A methionine sat on a loop at one edge of the site, a long, greasy side chain in a patch rich in serine and alanine. It belonged to elongation factor 1-beta from a Euryarchaeota archaeon, the target of this nanobody design run.

The target sequence: MPRPIRFVSMSGLFLHRAVRCAMGSVAVTFRIMPDDADTDLESIRSRVRSTLGSALRDLREQPVAFGLKAILAVAVVSDASGGSDPLEQSLAAIPGVGSVETVDVTLI

The starting nanobody: QVQLQESGGGLVQAGGSLRLSCAASGSSVSDNLVTWYRQAPGKQREWVATMYVNGNPVYASSVEGRFTLSRDNAKNTVYLQMNSLKPEDTAVYYCNLIAYDGEYWGQGTQVTVSS

The predicted pose of the binder on its target:
């Protein structure tokens, strides 16, 4: 079975110049609500993928109520950014998105 | 392996301009988020701007309207055009790329804005 996570062994990264400090990454889970029950969720999912590229690690639908579904997106950011605000802004700008909520933040 | 090289820093008077470059090898700037951070002495590293894969840039409020991201996929390079520079923009500017297999940083380029 493939490994569930791919670490860069830090030996493989390096610029020989050495990452001078231990930099961590954060996995952030966003819950993305469509602005309408009729919104095309596949369009939103496609735009999430095209926006985030390799930073996107997981993308699922979650039933919430009354036939309404949310999208759960897990993305990686550097913890040096101090938060998830740029990602939230980018995701909220996707056509058809009503709201974006950060529901989990995990150091990885 | 992925490597990032920043360039374009230097000393400039307030009101001046600089263009920073982040040249990548080993991974494509078109497939990955490329982010600029900066760190002034004694301060925490601060997010500046991100180029998303679809070519859409997002900026921190402190630089919006003054800084512009662009990307040249043929040269595998992201640029940060910095205009109307202020002394508070003085910092080491770092390029960051997050790929499937890890997070990568350049070594940084010093920007000094004199009053």
């Amino acid at each position: 079975m493939p490994r569930p996570i791919r670490f860069v062994s830090m030996s493989g990264l390096f610029l020989h110049r050495a990452v001078r400090c231990a930099m961590g990454s954060v996995a952030v889970t966003f819950r993305i609500m469509p602005d309408d029950a009729d919104t095309d969720l596949e369009s939103i999912r496609s735009r999430v993928r095209s926006t985030l590229g390799s930073a996107l690690r997981d993308l699922r639908e979650q039933p919430v109520a009354f036939g309404l579904k949310a999208i759960l997106a897990v993305a990686v950011v550097s913890d040096a950014s101090g938060g998830s605000d740029p990602l939230e802004q980018s995701l909220a700008a996707i056509p058809g998105v009503g709201s974006v909520e950060t529901v989990d933040v995990t150091l990885i | 392996q992925v490597q990032l090289q920043e360039s374009g820093g230097g000393l400039v008077q307030a009101g001046g301009s600089l263009r920073l470059s982040c040249a990548a090898s080993g991974s494509s700037v078109s497939d990955n988020l490329v982010t600029w951070y900066r760190q002034a002495p004694g301060k925490q590293r601060e997010w500046v701007a991100t180029m998303y894969v679809n070519g859409n840039p997002v900026y921190a409020s402190s630089v919006e309207g003054r800084f512009t991201l662009s990307r040249d996929n043929a040269k595998n390079t992201v640029y940060l055009q910095m205009n109307s520079l202020k002394p508070e923009d003085t910092a080491v500017y770092y390029c960051n790329l997050i790929a499937y297999d890890g997070e990568y940083w350049g070594q940084g380029t010093q920007v000094t804005v004199s009053s």

Every structure and outcome here was computed, and none was confirmed by experiment. Each candidate was built from and compared with the best design so far, called the reference. Numbering is sequential along each chain, with no antibody scheme, and residues are the binder's unless marked as the target's.

N54L+D101Q was predicted to make the nanobody a far weaker binder than the starting reference. In CDR2, N54 had hydrogen-bonded to target S50 and T51, while D101 had no steady partner. The candidate found no reliable pose, perhaps because leucine cannot make the side-chain bond to target T51.

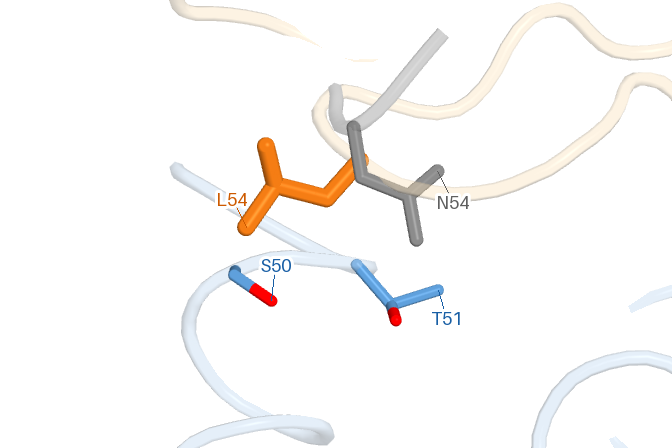
N54L laid onto the earlier pose, with the old side chain gray, the new one orange and target S50 and T51 blue. Only one of the repeated predictions is pictured each time, with dashes for its possible hydrogen bonds; some don't hold up in repeat predictions, and the text doesn't count them.

With L33I+V53A+Y100K, the modelled interaction was greatly reinforced, and this became the reference. I33 still lay against target L52 and A55. A53 gave up valine's packing but kept the backbone bond to target T51, and K100 traded contact with target S54 for a backbone bond to target R57. No single mutation could be credited.

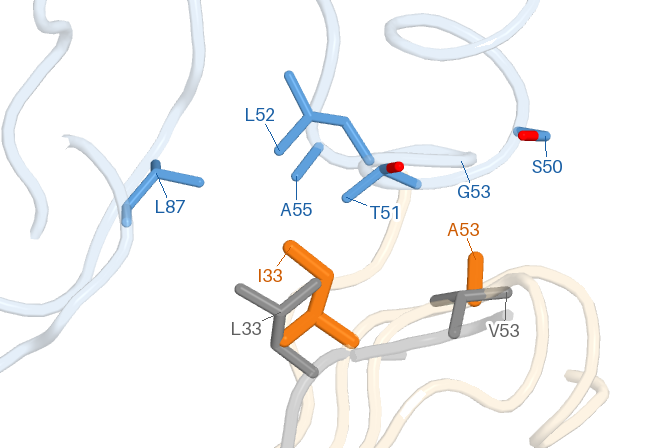
V53A and L33I beside target T51, L52, G53 and A55.

Swapped into the reference, Y52F+I98D boosted predicted binding and was kept. F52 nestled among target T51, L87 and S90, adding target L52 and P86 as the pose shifted. In CDR3, D98 exchanged packing on target A55 and V76 for contact with target V77 and a hydrogen bond to the target's S78 backbone. Either the ring's fit or this polar anchor may have helped.

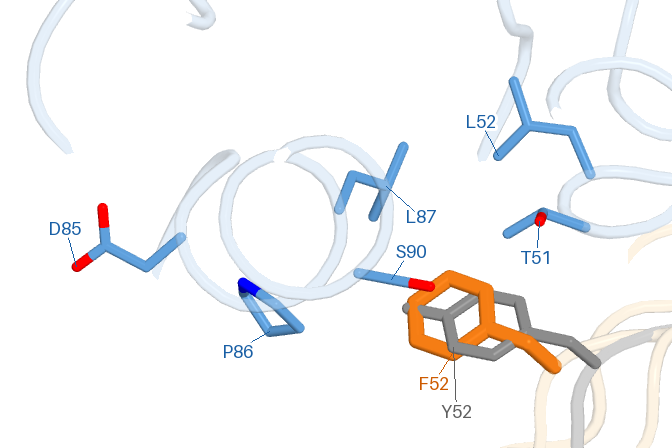
Y52F among target T51, L52, P86, L87 and S90.

N32T was expected to leave the binder less potent than the reference. N32 in CDR1 had hydrogen-bonded to target S54, which threonine only grazed, probably because it was too short.

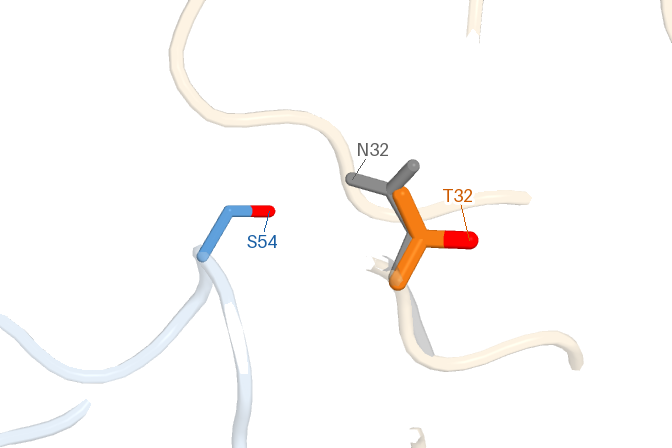
N32T near target S54, with the old binder laid onto the new pose.

Owing to F52I+D101P+E103L, the computed interaction was badly undermined, leaving no dependable pose. The candidate removed both the F52 ring and E103's hydrogen bond to target S78, and proline may have distorted CDR3.

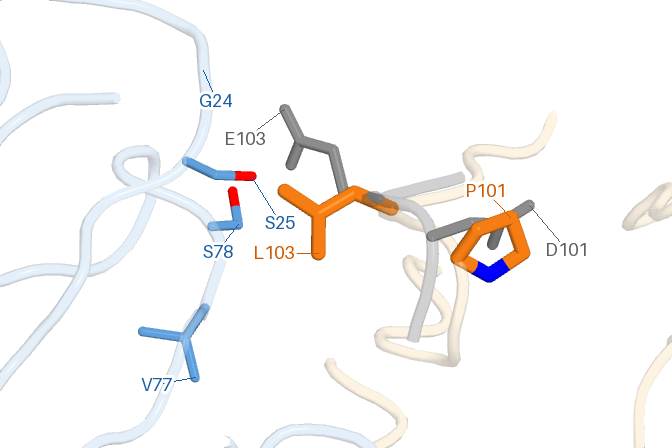
E103L and D101P laid onto the earlier pose near target S25, V77 and S78.

Introduced alone, N96L improved predicted binding and joined the reference. Asparagine had only brushed target S78, whereas leucine packed against it and the loop methionine, target M23, plausibly giving that greasy side chain a nonpolar partner. The pose shifted, bringing W105 against target M23 and R45 into a salt bridge with target D79.

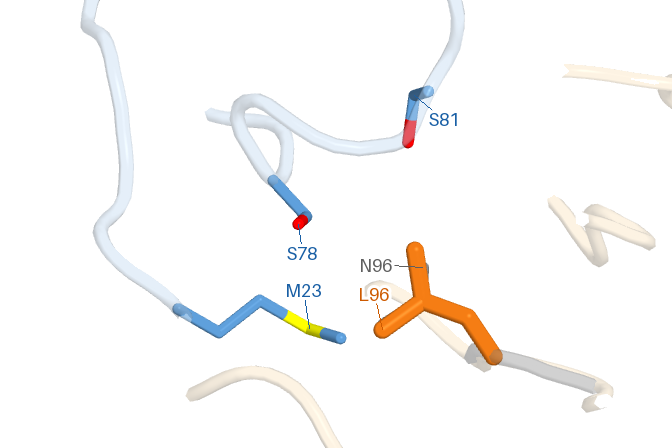
N96L near target M23, S78 and S81, with the old binder laid onto the new pose.

F52W was predicted to render the binder far less potent. Phenylalanine had fitted between the target helices carrying L52 and L87. Tryptophan yielded no credible pose, suggesting that its double ring was too large for the space.

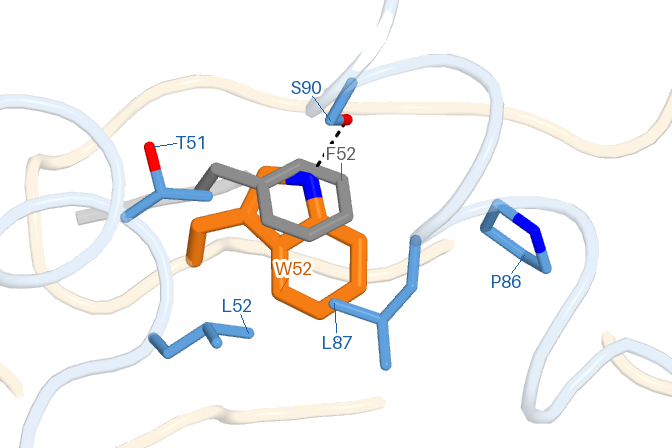
F52W among target T51, L52, P86, L87 and S90.

With D98S+A99Y, the modelled interaction was sharply weakened. D98 had been hydrogen-bonding to the target's S81 and S78 backbone, and the shorter serine did neither. Y99 packed against target S54, which alanine had only skimmed, but the pose moved and N32 lost its bond to that serine.

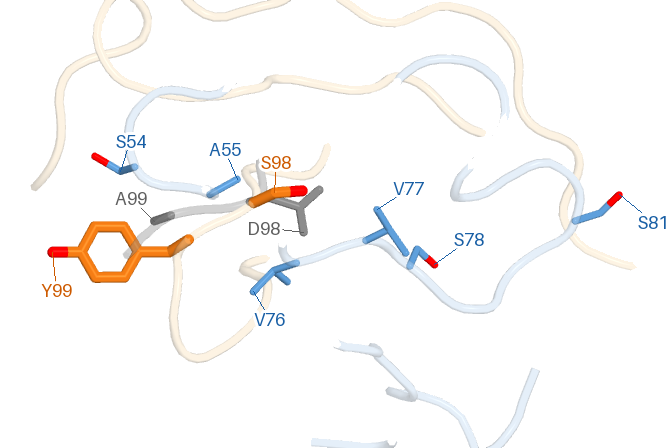
D98S and A99Y near target S54, V77, S78 and S81.

Placed in the reference, T35D+F52V+L96G severely impaired predicted binding, and no convincing pose emerged. Valine and glycine stripped away bulk that had met the target's helices and M23, respectively. Aspartate also put a charge where T35 had lightly touched target A80 and S81. Any of these could have contributed.

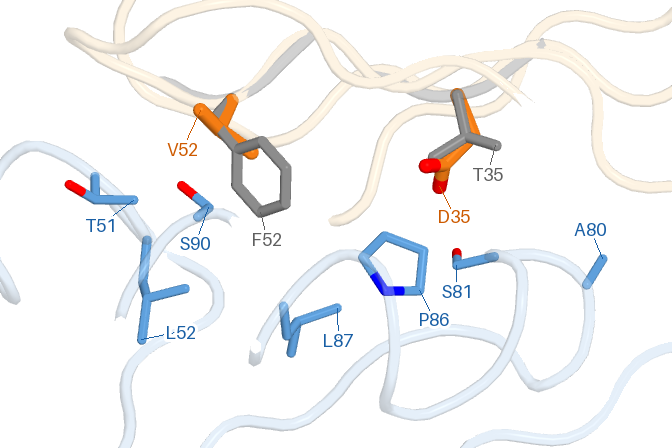
F52V and T35D laid onto the earlier pose near target L52, A80, S81 and L87.

F52Y+D98E was expected to make a much weaker binder. Tyrosine hydrogen-bonded to the backbone of target P86 and L87 but lost touch with target L52. Glutamate kept the bond to the target's S78 backbone, yet L96 and E103 stopped packing there and the R45 salt bridge disappeared. The added hydrogen bonds apparently did not repay these losses.

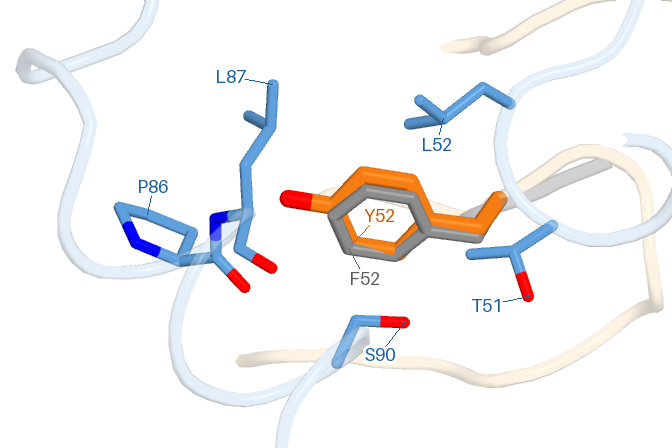
F52Y among target T51, L52, P86, L87 and S90.

Due to D31Y+I33Y+T50N, the computed interaction was heavily undermined, with no trustworthy pose. D31 had held target S54 through its backbone, I33 had rested on target L52 and A55, and T50 had scarcely reached target S81. Two large rings may have crowded CDR1's close approach.

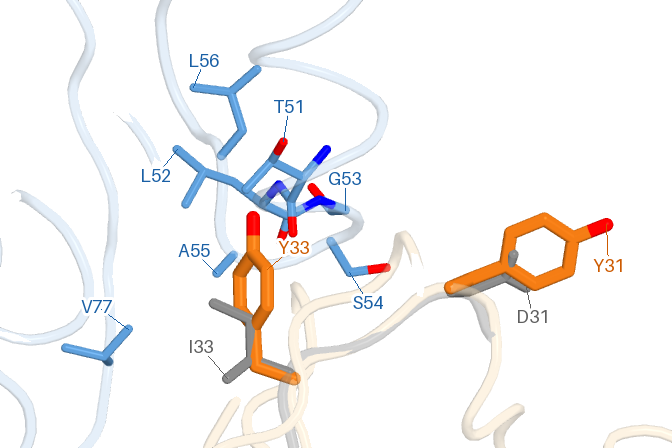
I33Y and D31Y laid onto the earlier pose near target L52, S54 and A55.

Swapped in together, A53G+E103G reduced predicted binding. G53 preserved the backbone bond to target T51, but G103 lost glutamate's hydrogen bond to target S25 and its packing on target S78. The shifted pose also lacked the R45 salt bridge, and the glycines may have loosened both loops.

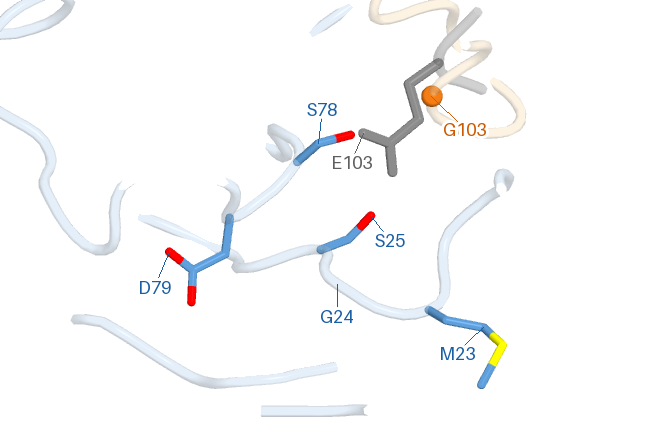
E103G near target M23, S25, S78 and D79.

V58K was predicted to leave the binder far less potent. Valine had packed against target P86 and Q89, while lysine met target Q89 and S90, and W105 lost contact with target M23. A compact nonpolar side chain probably suited the proline ring better than a long, charged one.

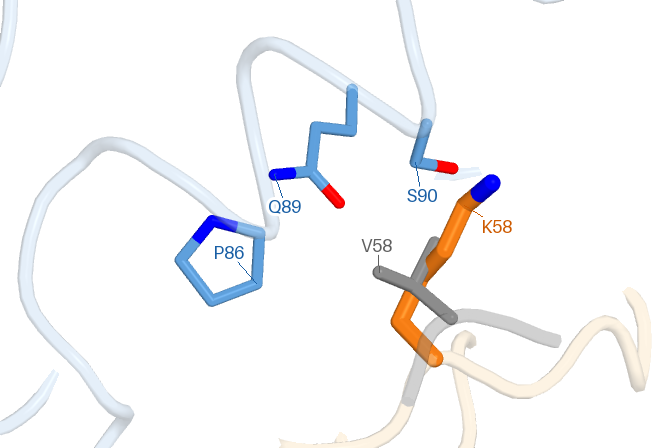
V58K beside target P86, Q89 and S90.

With D98N+E103W, the modelled interaction was weakened. Tryptophan spread across target M23, S25 and V76 to S78, but gave up the hydrogen bond to target S25. As the pose shifted, N98 bonded to target S54 and V76 instead of target S78 and S81. Broader packing seemingly could not replace the acids' original bonds.

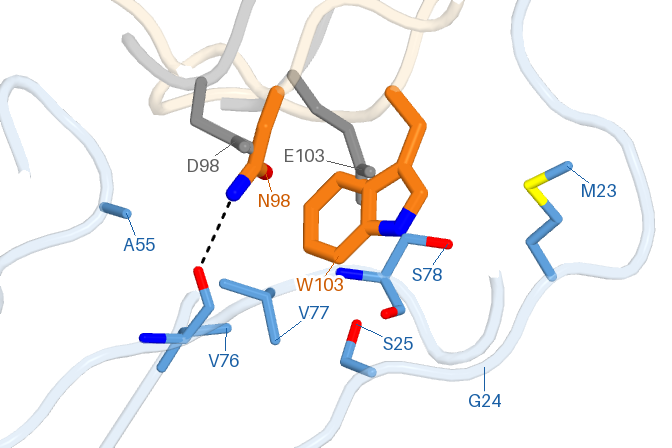
E103W and D98N near target M23, S25, V76, V77 and S78.

Built into the reference, T35G+F52Y greatly impaired predicted binding and left the pose uncertain. T35 had made only glancing contact with target A80 and S81, so glycine may have acted by loosening the binder itself. Tyrosine added a hydroxyl to F52's largely nonpolar surroundings, and the two effects could not be separated.

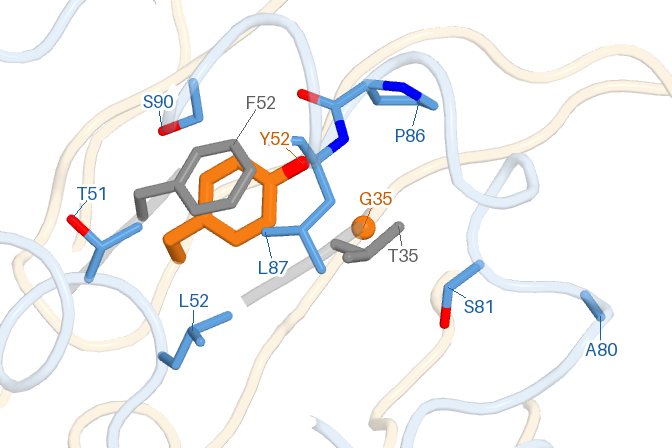
F52Y and T35G near target L52, A80, S81 and L87.

F52L+K100E was expected to render the binder much less potent. Leucine missed target L52 and P86, which the ring had reached, and E100 lost the backbone bond to target R57. The pose moved, also breaking the R45 salt bridge and D98's bond to target S81.

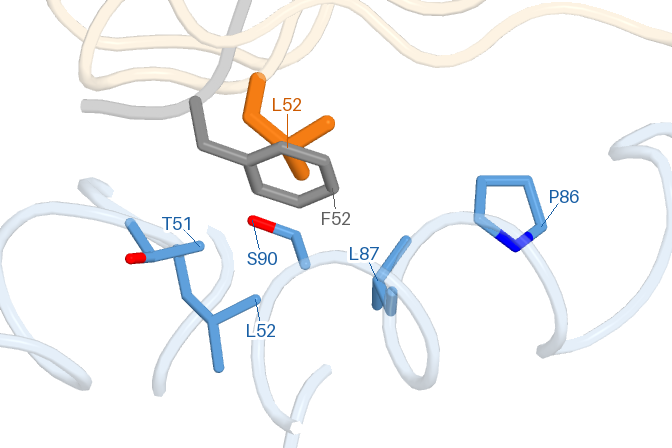
F52L among target T51, L52, P86, L87 and S90.

Owing to A53T+K100E, the computed interaction was strongly undermined. T53 kept alanine's backbone bond and added hydrogen bonds to the backbone of target S50, T51 and G53, while E100 retained the bond to target R57. N54 lost packing on target S50 and E103 its bond to target S25, but the contacts did not clearly explain so large a drop.

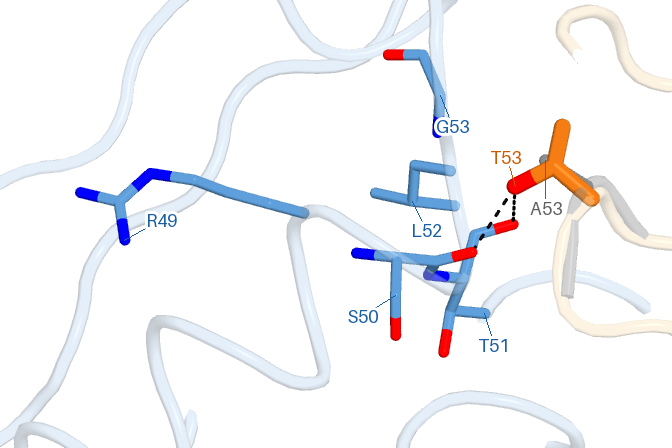
A53T beside target S50, T51 and G53.

The best design carried L33I+Y52F+V53A+N96L+I98D+Y100K and was predicted to bind far better than the start, with a confidently modelled interface.

Its sequence: QVQLQESGGGLVQAGGSLRLSCAASGSSVSDNIVTWYRQAPGKQREWVATMFANGNPVYASSVEGRFTLSRDNAKNTVYLQMNSLKPEDTAVYYCLLDAKDGEYWGQGTQVTVSS

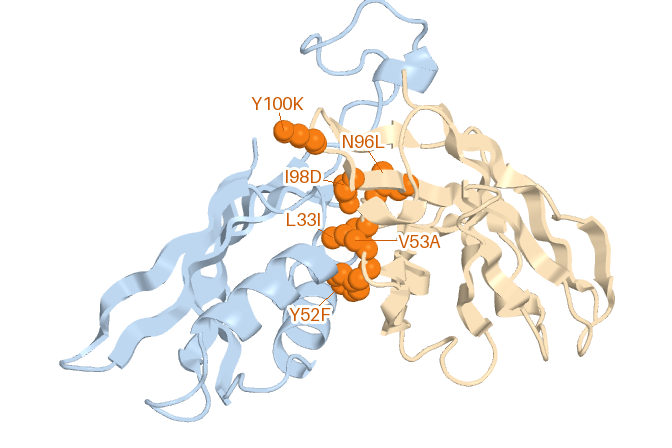
The final complex, with the target pale blue, the binder pale orange and side chains that differ from the start as orange spheres.

Against this target, the predictions favored well-sized nonpolar side chains in two places. At the target's helices, that meant phenylalanine at binder position 52, flanked by I33, a small A53 and a compact V58. At target M23, it meant leucine at position 96, supported by framework Y37 and W105. Around these, they favored polar groups of the right reach: N32 for target S54, N54 for target T51, D98 for target S78 and S81, E103 for target S25, and R45 for target D79.

The clearest things to avoid, each tested alone, were tryptophan at 52, lysine at 58 and threonine at 32. Every other candidate that replaced F52, D98 or E103, or put glutamate at 100, also fared worse, though always with other mutations present. Throughout, the predictions favored keeping the established fit over simply adding bulk or hydrogen bonds.